# Nanobody substitutions against a Kordia recombinase

A phenylalanine projects from a helix of the target, a recombinase from Kordia, amid aliphatic and charged side chains. The sequence used here may be just one domain of the protein. All structures and binding effects below are predicted by computation, and none is measured in a laboratory.

Target sequence: MITKKQHEKLKSILGYHYANDVLKILKTRGITNRKGTAYGKSMIRNVYNGLNENKKIEAAIFDLCAQKLKEKEEETNRRNKMLGIESNTDTLNQNN

Starting nanobody: QVQLQESGGGLVQAGGSLRLSCAASGRISNFGTMGWYRQAPGKEREFVATISLFFPDNYADSVKGRFTISRDNAKNTVYLQMNSLKPEDTAVYYCAAVYGFGPGGGPLPPGKYDYWGQGTQVTVSS

Backbone model:
């Protein structure tokens, strides 16, 4: 079950508009409820908010988070490259 | 591309301590999982510790209680504090990072990590 501490961090990354993206991941993986149909958005929200436990939905939520973090890093790299900024390993000094 | 660079290795007597550092060129807060692995001569690379965005830190049984993984997001650095060192801890220590997560926040197979450092030698003499 997603804990309160996990949820606070997830919210800072995914915000409030995650349900459709989670459903897309579940669909791609062939993950359905016990009746063989897609989960509803309310189940996605309940799992995200730590009100229900569902390990397959939780894995999809964390994988969406990983996807968003990777996209953020890739966008930062593209922006820096476009502007001529190459700060690779130095957190205390600037690189050219 | 993210680059990882380890430092802090060296020669130390058994019972001593070392702190390894892993500096990253990308933001470490963007990695779901970072970890330390080690490889002794003639042996396969083995898991030591992981630190996760969402899951508890995880340790190999052989180092649990002696080693502590931590991170400093402001310095973009992951640490491995190694206490009560034994000759059996002698190895090259590697830092690794991936955007995703292992089961329960545990280690992933080495091939699943996106980035590896070059390694730092730790030698523990008796």
């Amino acid at each position: 079950m997603i804990t309160k501490k996990q949820h606070e961090k997830l919210k800072s990354i995914l915000g409030y508009h995650y349900a459709n993206d989670v459903l897309k991941i579940l669909k791609t993986r062939g993950i359905t409820n016990r009746k063989g149909t897609a989960y509803g958005k309310s189940m996605i929200r309940n799992v995200y908010n730590g009100l229900n436990e569902n390990k397959k939905i939780e894995a999809a939520i964390f994988d969406l988070c990983a996807q968003k973090l990777k996209e953020k890093e890739e966008e930062t790299n593209r922006r820096n490259k476009m502007l001529g900024i190459e700060s690779n390993t130095d957190t205390l000094n600037q690189n050219n | 591309q993210v680059q990882l660079q380890e430092s802090g290795g060296g020669l130390v007597q058994a019972g001593g301590s070392l702190r390894l550092s892993c500096a990253a060129s990308g933001r470490i807060s963007n990695f779901g999982t970072m970890g330390w692995y080690r490889q002794a001569p003639g042996k396969e690379r083995e898991f030591v510790a992981t630190i996760s965005l969402f899951f508890p830190d995880n340790y190999a049984d052989s180092v649990k209680g002696r080693f502590t993984i931590s991170r400093d997001n402001a310095k973009n650095t992951v640490y491995l504090q190694m206490n009560s060192l034994k000759p059996e801890d002698t190895a090259v220590y590697y830092c690794a990072a991936v955007y995703g997560f292992g089961p329960g926040g545990g280690p992933l197979p080495p091939g699943k990590y996106d980035y590896w450092g070059q390694g730092t030698q730790v030698t523990v003499s008796s």

Numbering is sequential along each chain and follows no antibody scheme. Each mutant is made from and compared with the baseline, the best design so far.

## Tyr99Met

The binder's Tyr99, in CDR3, lies against target Ala66, Leu69, Lys70 and Glu73. What does methionine do in its place?

Predicted affinity decreases, and no reliable pose emerges. A thin, flexible chain probably covers this stretch of helix less well than a ring.

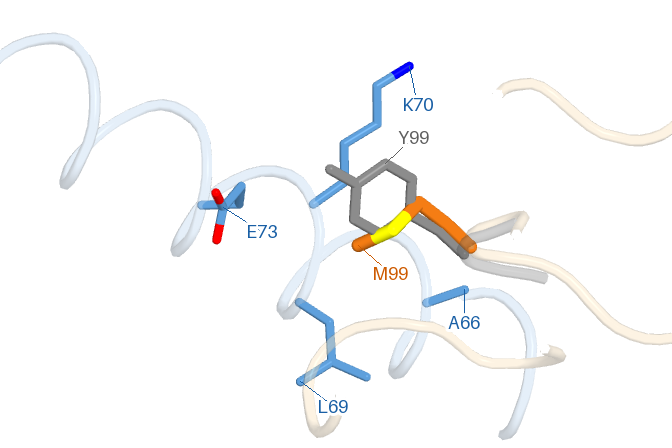
Tyr99Met is laid onto the baseline pose by Ala66, Leu69, Lys70 and Glu73, with the old side chain gray, the new one orange and target residues blue. Here and below, any dashes link polar atoms that lie close in one sampled model; the text goes by what most predictions agree on, which may be fewer bonds.

## Phe101Leu

Also in CDR3, Phe101 touches the target's projecting phenylalanine, Phe62. How does leucine compare?

The substitution lowers predicted affinity and leaves the binding mode uncertain. Leucine remains hydrophobic, so the loss may reflect missing ring-to-ring packing.

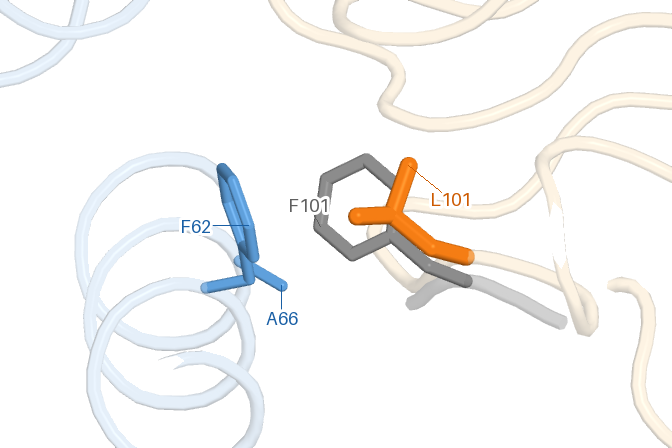
Phe101Leu is shown beside target Phe62 and Ala66.

## Phe101His

What if histidine takes over from Phe101 against target Phe62?

Predicted affinity falls, with no dependable pose. Histidine offers a ring, but a smaller, more polar one that probably suits this hydrophobic neighbor poorly.

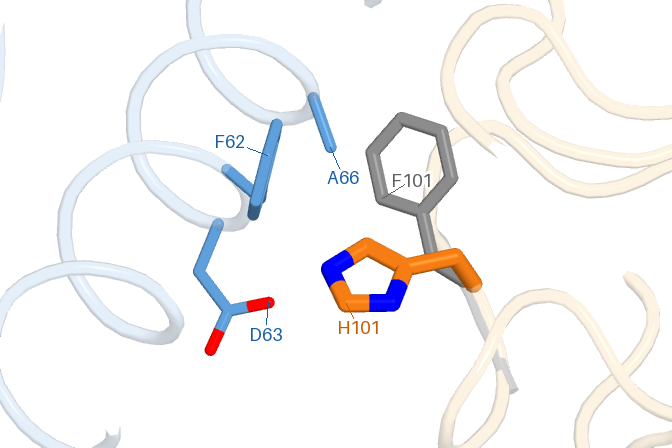
Phe101His appears with target Phe62, Asp63 and Ala66.

## Asn30Phe

Asn30, in CDR1, touches target Leu69 and hydrogen-bonds to Glu73. How does phenylalanine fare here?

Affinity is predicted to decrease. The complex cannot be modelled with confidence, but the ring may be too bulky for this spot.

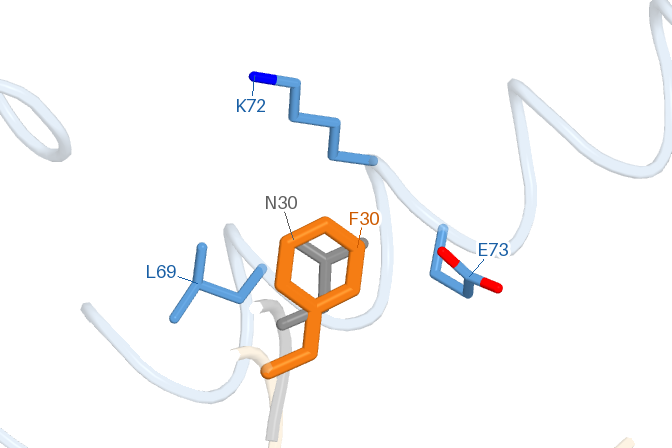
Asn30Phe is drawn with target Leu69, Lys72 and Glu73.

## Phe54Glu

In CDR2, Phe54 contacts target Gln6, Lys9, Leu10, Phe62 and Cys65, with a backbone hydrogen bond to Gln6. What follows from glutamate?

Predicted affinity decreases sharply, and the binder has no clear placement. Burying a charge in this largely hydrophobic patch likely costs more than any attraction to Lys9 repays.

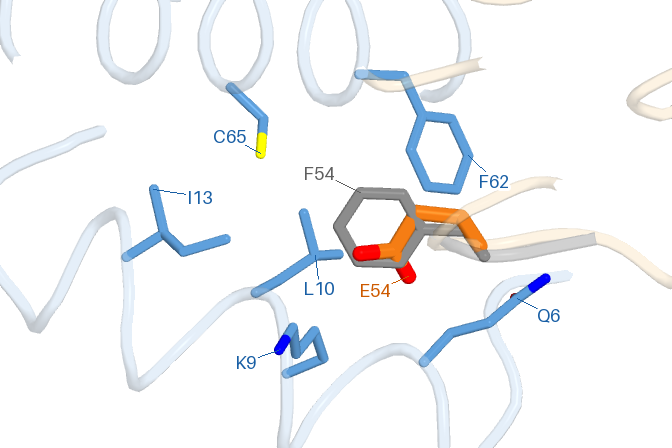
Phe54Glu is overlaid on the baseline pose among target Gln6, Lys9, Leu10, Ile13, Phe62 and Cys65.

## Asn30Ile

What happens when isoleucine replaces Asn30 beside target Leu69 and Glu73?

Predicted affinity is about unchanged, so the baseline stays. Ile30 rests against Glu73 without the hydrogen bond, suggesting that the bond is dispensable. The binder's Tyr99 also loses touch with target Leu69.

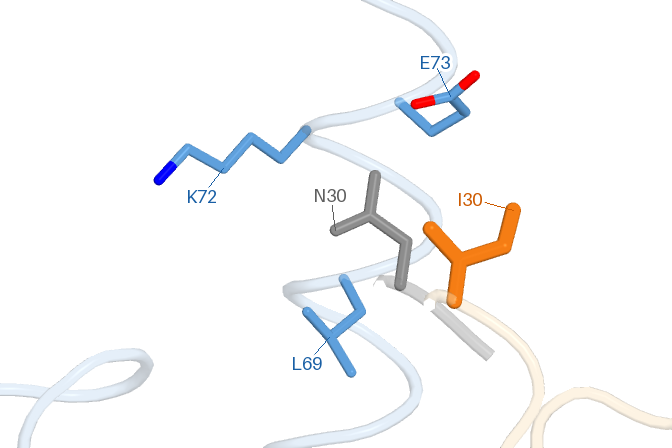
Asn30Ile is shown near target Leu69, Lys72 and Glu73.

## Asn30Ser

And if serine faces target Leu69 and Glu73 in place of Asn30?

Predicted affinity holds roughly steady, and Asn30 is retained. Serine keeps the Glu73 hydrogen bond but gives up Leu69, while the binder's Arg27 gains a backbone hydrogen bond to Glu73. These changes may offset each other.

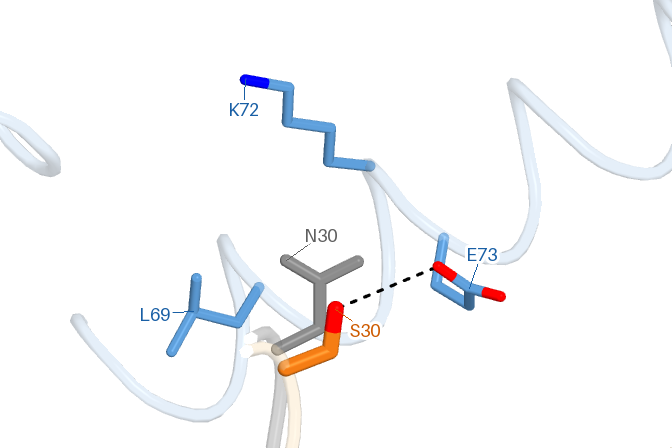
Asn30Ser appears beside target Leu69, Lys72 and Glu73.

## Phe54Leu

The binder's Phe54 spans target Gln6, Lys9, Leu10, Phe62 and Cys65. What does leucine do there?

Predicted affinity increases, and this mutant becomes the baseline. Leu54 keeps the backbone hydrogen bond and the packing against Gln6, Leu10 and Phe62. Elsewhere, binder Phe101 reaches target Cys65, Leu53 reaches Leu69 and Val2 reaches Glu73, while binder Arg27 no longer sits near the like charge of target Lys72. The smaller hydrophobic side chain may let the surrounding loops settle more closely.

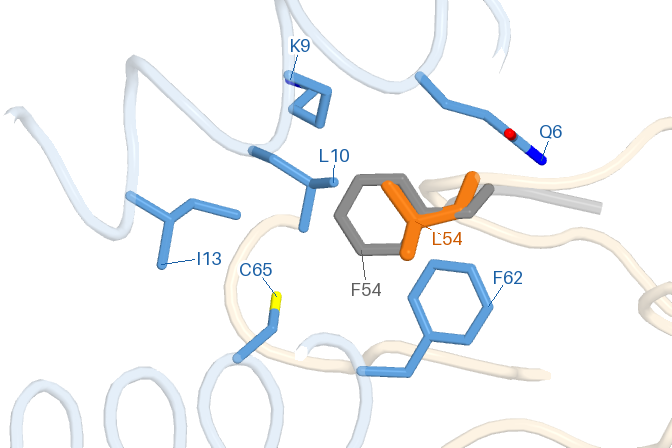
Phe54Leu is drawn among target Gln6, Lys9, Leu10, Ile13, Phe62 and Cys65.

## Arg27Tyr/Phe55Ser/Tyr99Lys

In the binder, Arg27 grazes target Glu73, Phe55 meets Phe62, and Tyr99 lies along the helix from Ala66 to Glu73. What do tyrosine, serine and lysine do in their respective places?

Together they bring a large decrease in predicted affinity, with no trustworthy pose. Lost aromatic packing at 55 and 99 is a plausible cause, though the effects cannot be separated.

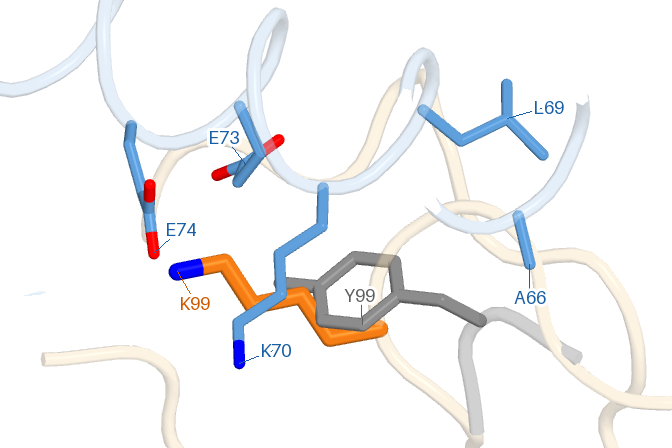
Tyr99Lys is laid onto the baseline pose by target Ala66, Leu69, Lys70, Glu73 and Glu74.

## Arg27Asn/Tyr99Trp/Gly100His

Binder Arg27 and Gly100 only brush target Glu73 and Ala66, respectively, while Tyr99 covers both, along with Leu69 and Lys70. How does Arg27Asn/Tyr99Trp/Gly100His fare?

Predicted affinity goes down. Trp99 keeps the other helix contacts but yields Ala66 to His100, and Asn27 stays peripheral. Binder Val2 and Ser25 lose target Glu73 and Asn88, so the added bulk may nudge the binder away.

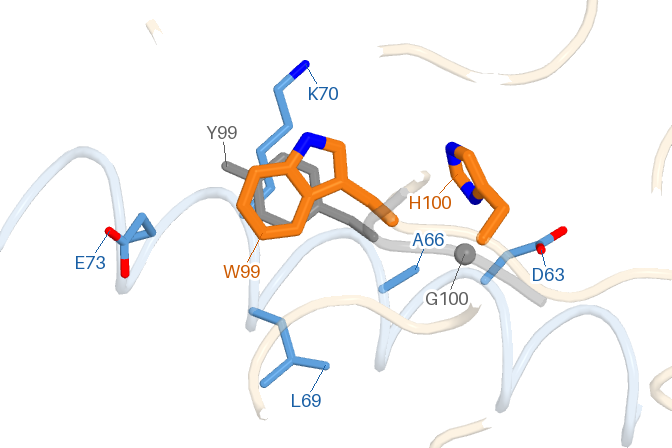
Tyr99Trp/Gly100His is shown with target Asp63, Ala66, Leu69, Lys70 and Glu73.

## Leu53Val/Leu54Tyr/Phe55Thr

In CDR2, Leu53 touches target Lys9 and Leu69, Leu54 touches Gln6, Leu10 and Phe62, and Phe55 adjoins Phe62. What if they become valine, tyrosine and threonine?

Predicted affinity drops steeply, and the pose is unresolved. Enlarging the middle residue while shrinking its neighbors probably spoils the loop's fit, but no single substitution can be blamed.

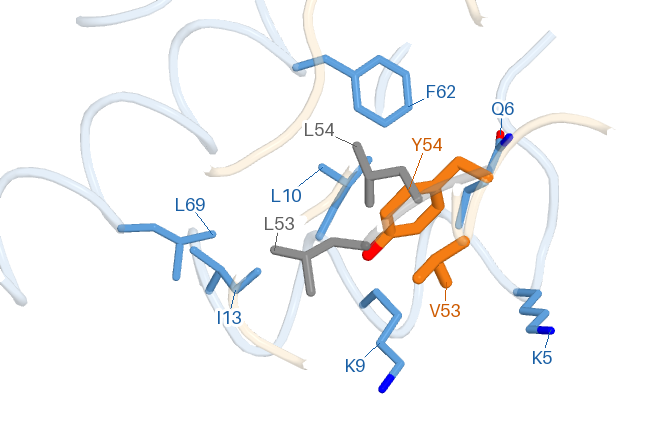
Leu53Val/Leu54Tyr appears with target Lys5, Gln6, Lys9, Leu10, Ile13, Phe62 and Leu69.

## Leu53Phe/Tyr99Leu/Phe101Met

Binder Leu53 meets target Lys9 and Leu69, Tyr99 covers the helix around Leu69, and Phe101 meets Phe62 and Cys65. What comes of Leu53Phe/Tyr99Leu/Phe101Met?

The decrease in predicted affinity is large, and no convincing complex results. As the single mutants at 99 and 101 suggest, hydrophobicity alone may not replace those rings, though Phe53 could also contribute.

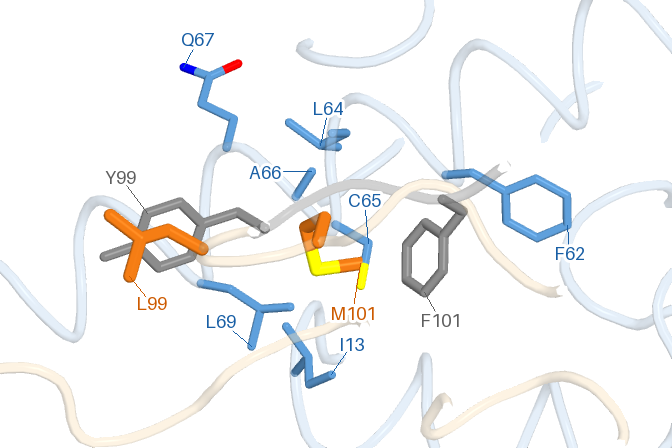
Tyr99Leu/Phe101Met is overlaid on the baseline pose with target Ile13, Phe62, Leu64, Cys65, Ala66, Gln67 and Leu69.

## Asn30Leu

In this baseline, Asn30 hydrogen-bonds to target Glu73. How does leucine compare?

Predicted affinity decreases greatly. Leu30 leans on target Lys72 and Glu73, and binder Ser25 loses its packing and backbone hydrogen bond with target Asn88. Since the earlier baseline tolerates isoleucine, these contacts do not readily explain so large a loss.

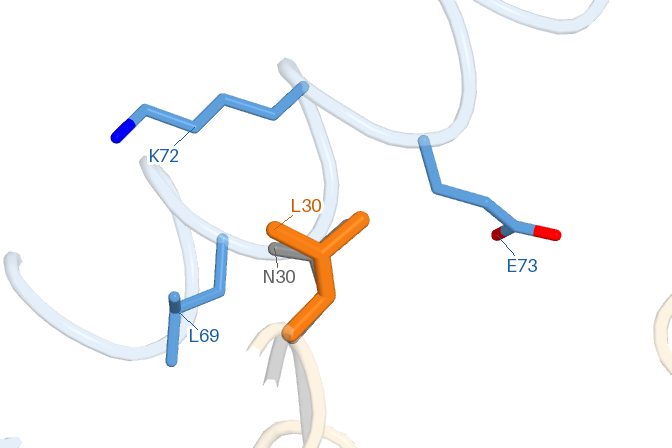
Asn30Leu is drawn beside target Leu69, Lys72 and Glu73.

## Phe55His

The binder's Phe55 rests against target Phe62. What is the effect of histidine?

A steep fall in predicted affinity follows, without a reliable pose. As at position 101, Phe62 seems to prefer a nonpolar ring as its partner.

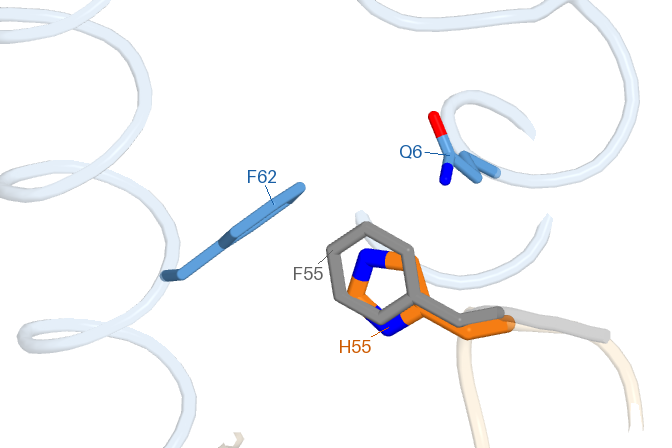
Phe55His is shown with target Gln6 and Phe62.

## Phe101Val

What happens when valine replaces Phe101 against target Phe62 and Cys65?

Predicted affinity is far lower, and the binder shifts. Val101 touches target Ala59 and Phe62 and makes a backbone hydrogen bond to Asp63, while binder Leu54 reaches Glu58 and Ala59. Binder Val2 and Ser25 lose their contacts. Valine is probably too short to support the original arrangement.

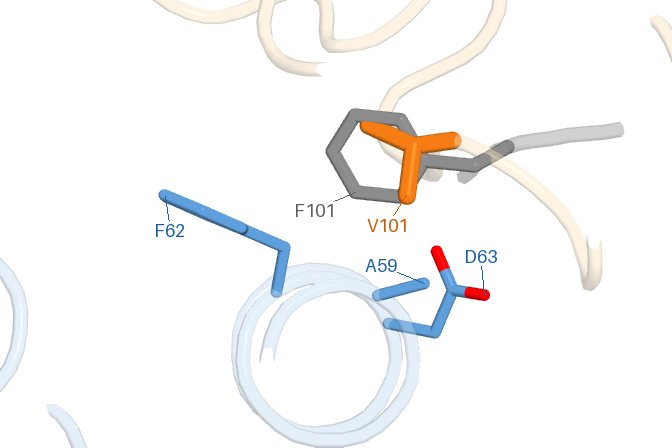
Phe101Val appears with target Ala59, Phe62 and Asp63, with the old binder laid onto the new pose.

## Gly26Asn/Arg27Lys/Val98Ala

Binder Gly26 skims target Glu73 and Asn88, Arg27 grazes Glu73, and Val98 makes no lasting target contact. What do asparagine, lysine and alanine do in their respective places?

Predicted affinity increases, and all three substitutions are carried forward. Asn26 lies against target Glu73 and hydrogen-bonds to it and to Asn77. Binder Tyr99 gains a hydrogen bond to Glu73 as Asn30 loses its own, and neither Lys27 nor Ala98 steadily touches the target. The new polar network may explain the gain, but no mutant isolates it.

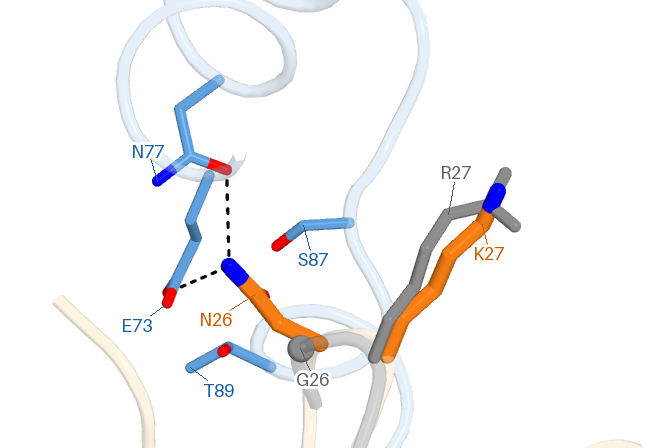
Gly26Asn/Arg27Lys is drawn with target Glu73, Asn77, Ser87 and Thr89.

## What the predictions favor

The best design is Gly26Asn/Arg27Lys/Phe54Leu/Val98Ala. Its predicted affinity is far above that of the start, and its interface is modelled with moderate confidence.

Final sequence: QVQLQESGGGLVQAGGSLRLSCAASNKISNFGTMGWYRQAPGKEREFVATISLLFPDNYADSVKGRFTISRDNAKNTVYLQMNSLKPEDTAVYYCAAAYGFGPGGGPLPPGKYDYWGQGTQVTVSS

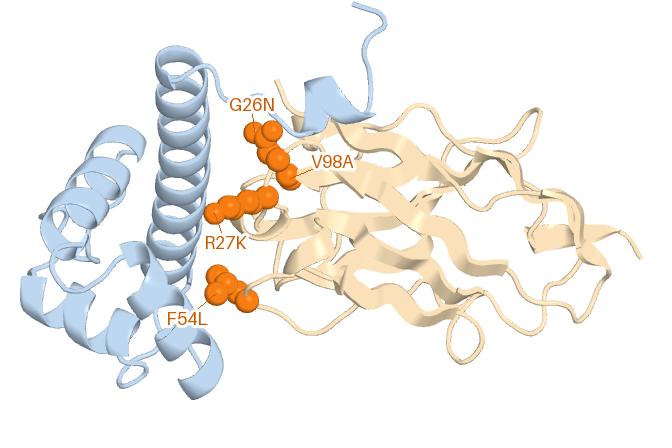
The final complex has the target in pale blue and the binder in pale orange, with side chains that differ from the start as orange spheres.

The predictions favor a hydrophobic cluster around target Phe62, built from phenylalanines at binder positions 55 and 101 and a leucine at 54 that also reaches Gln6, Lys9 and Leu10. Farther along the helix, binder Leu53 meets Leu69, and Tyr99 covers Ala66, Leu69, Lys70 and Glu73. At the polar end, Asn26 supplies hydrogen bonds to target Glu73 and Asn77, though it is tested only alongside Lys27 and Ala98.

Binder position 30 accepts asparagine, serine or isoleucine in the starting design, whereas phenylalanine and leucine are disfavored where tried. The predictions also argue against glutamate at 54, histidine at 55 or 101, and trading the rings at 99 and 101 for nonaromatic side chains.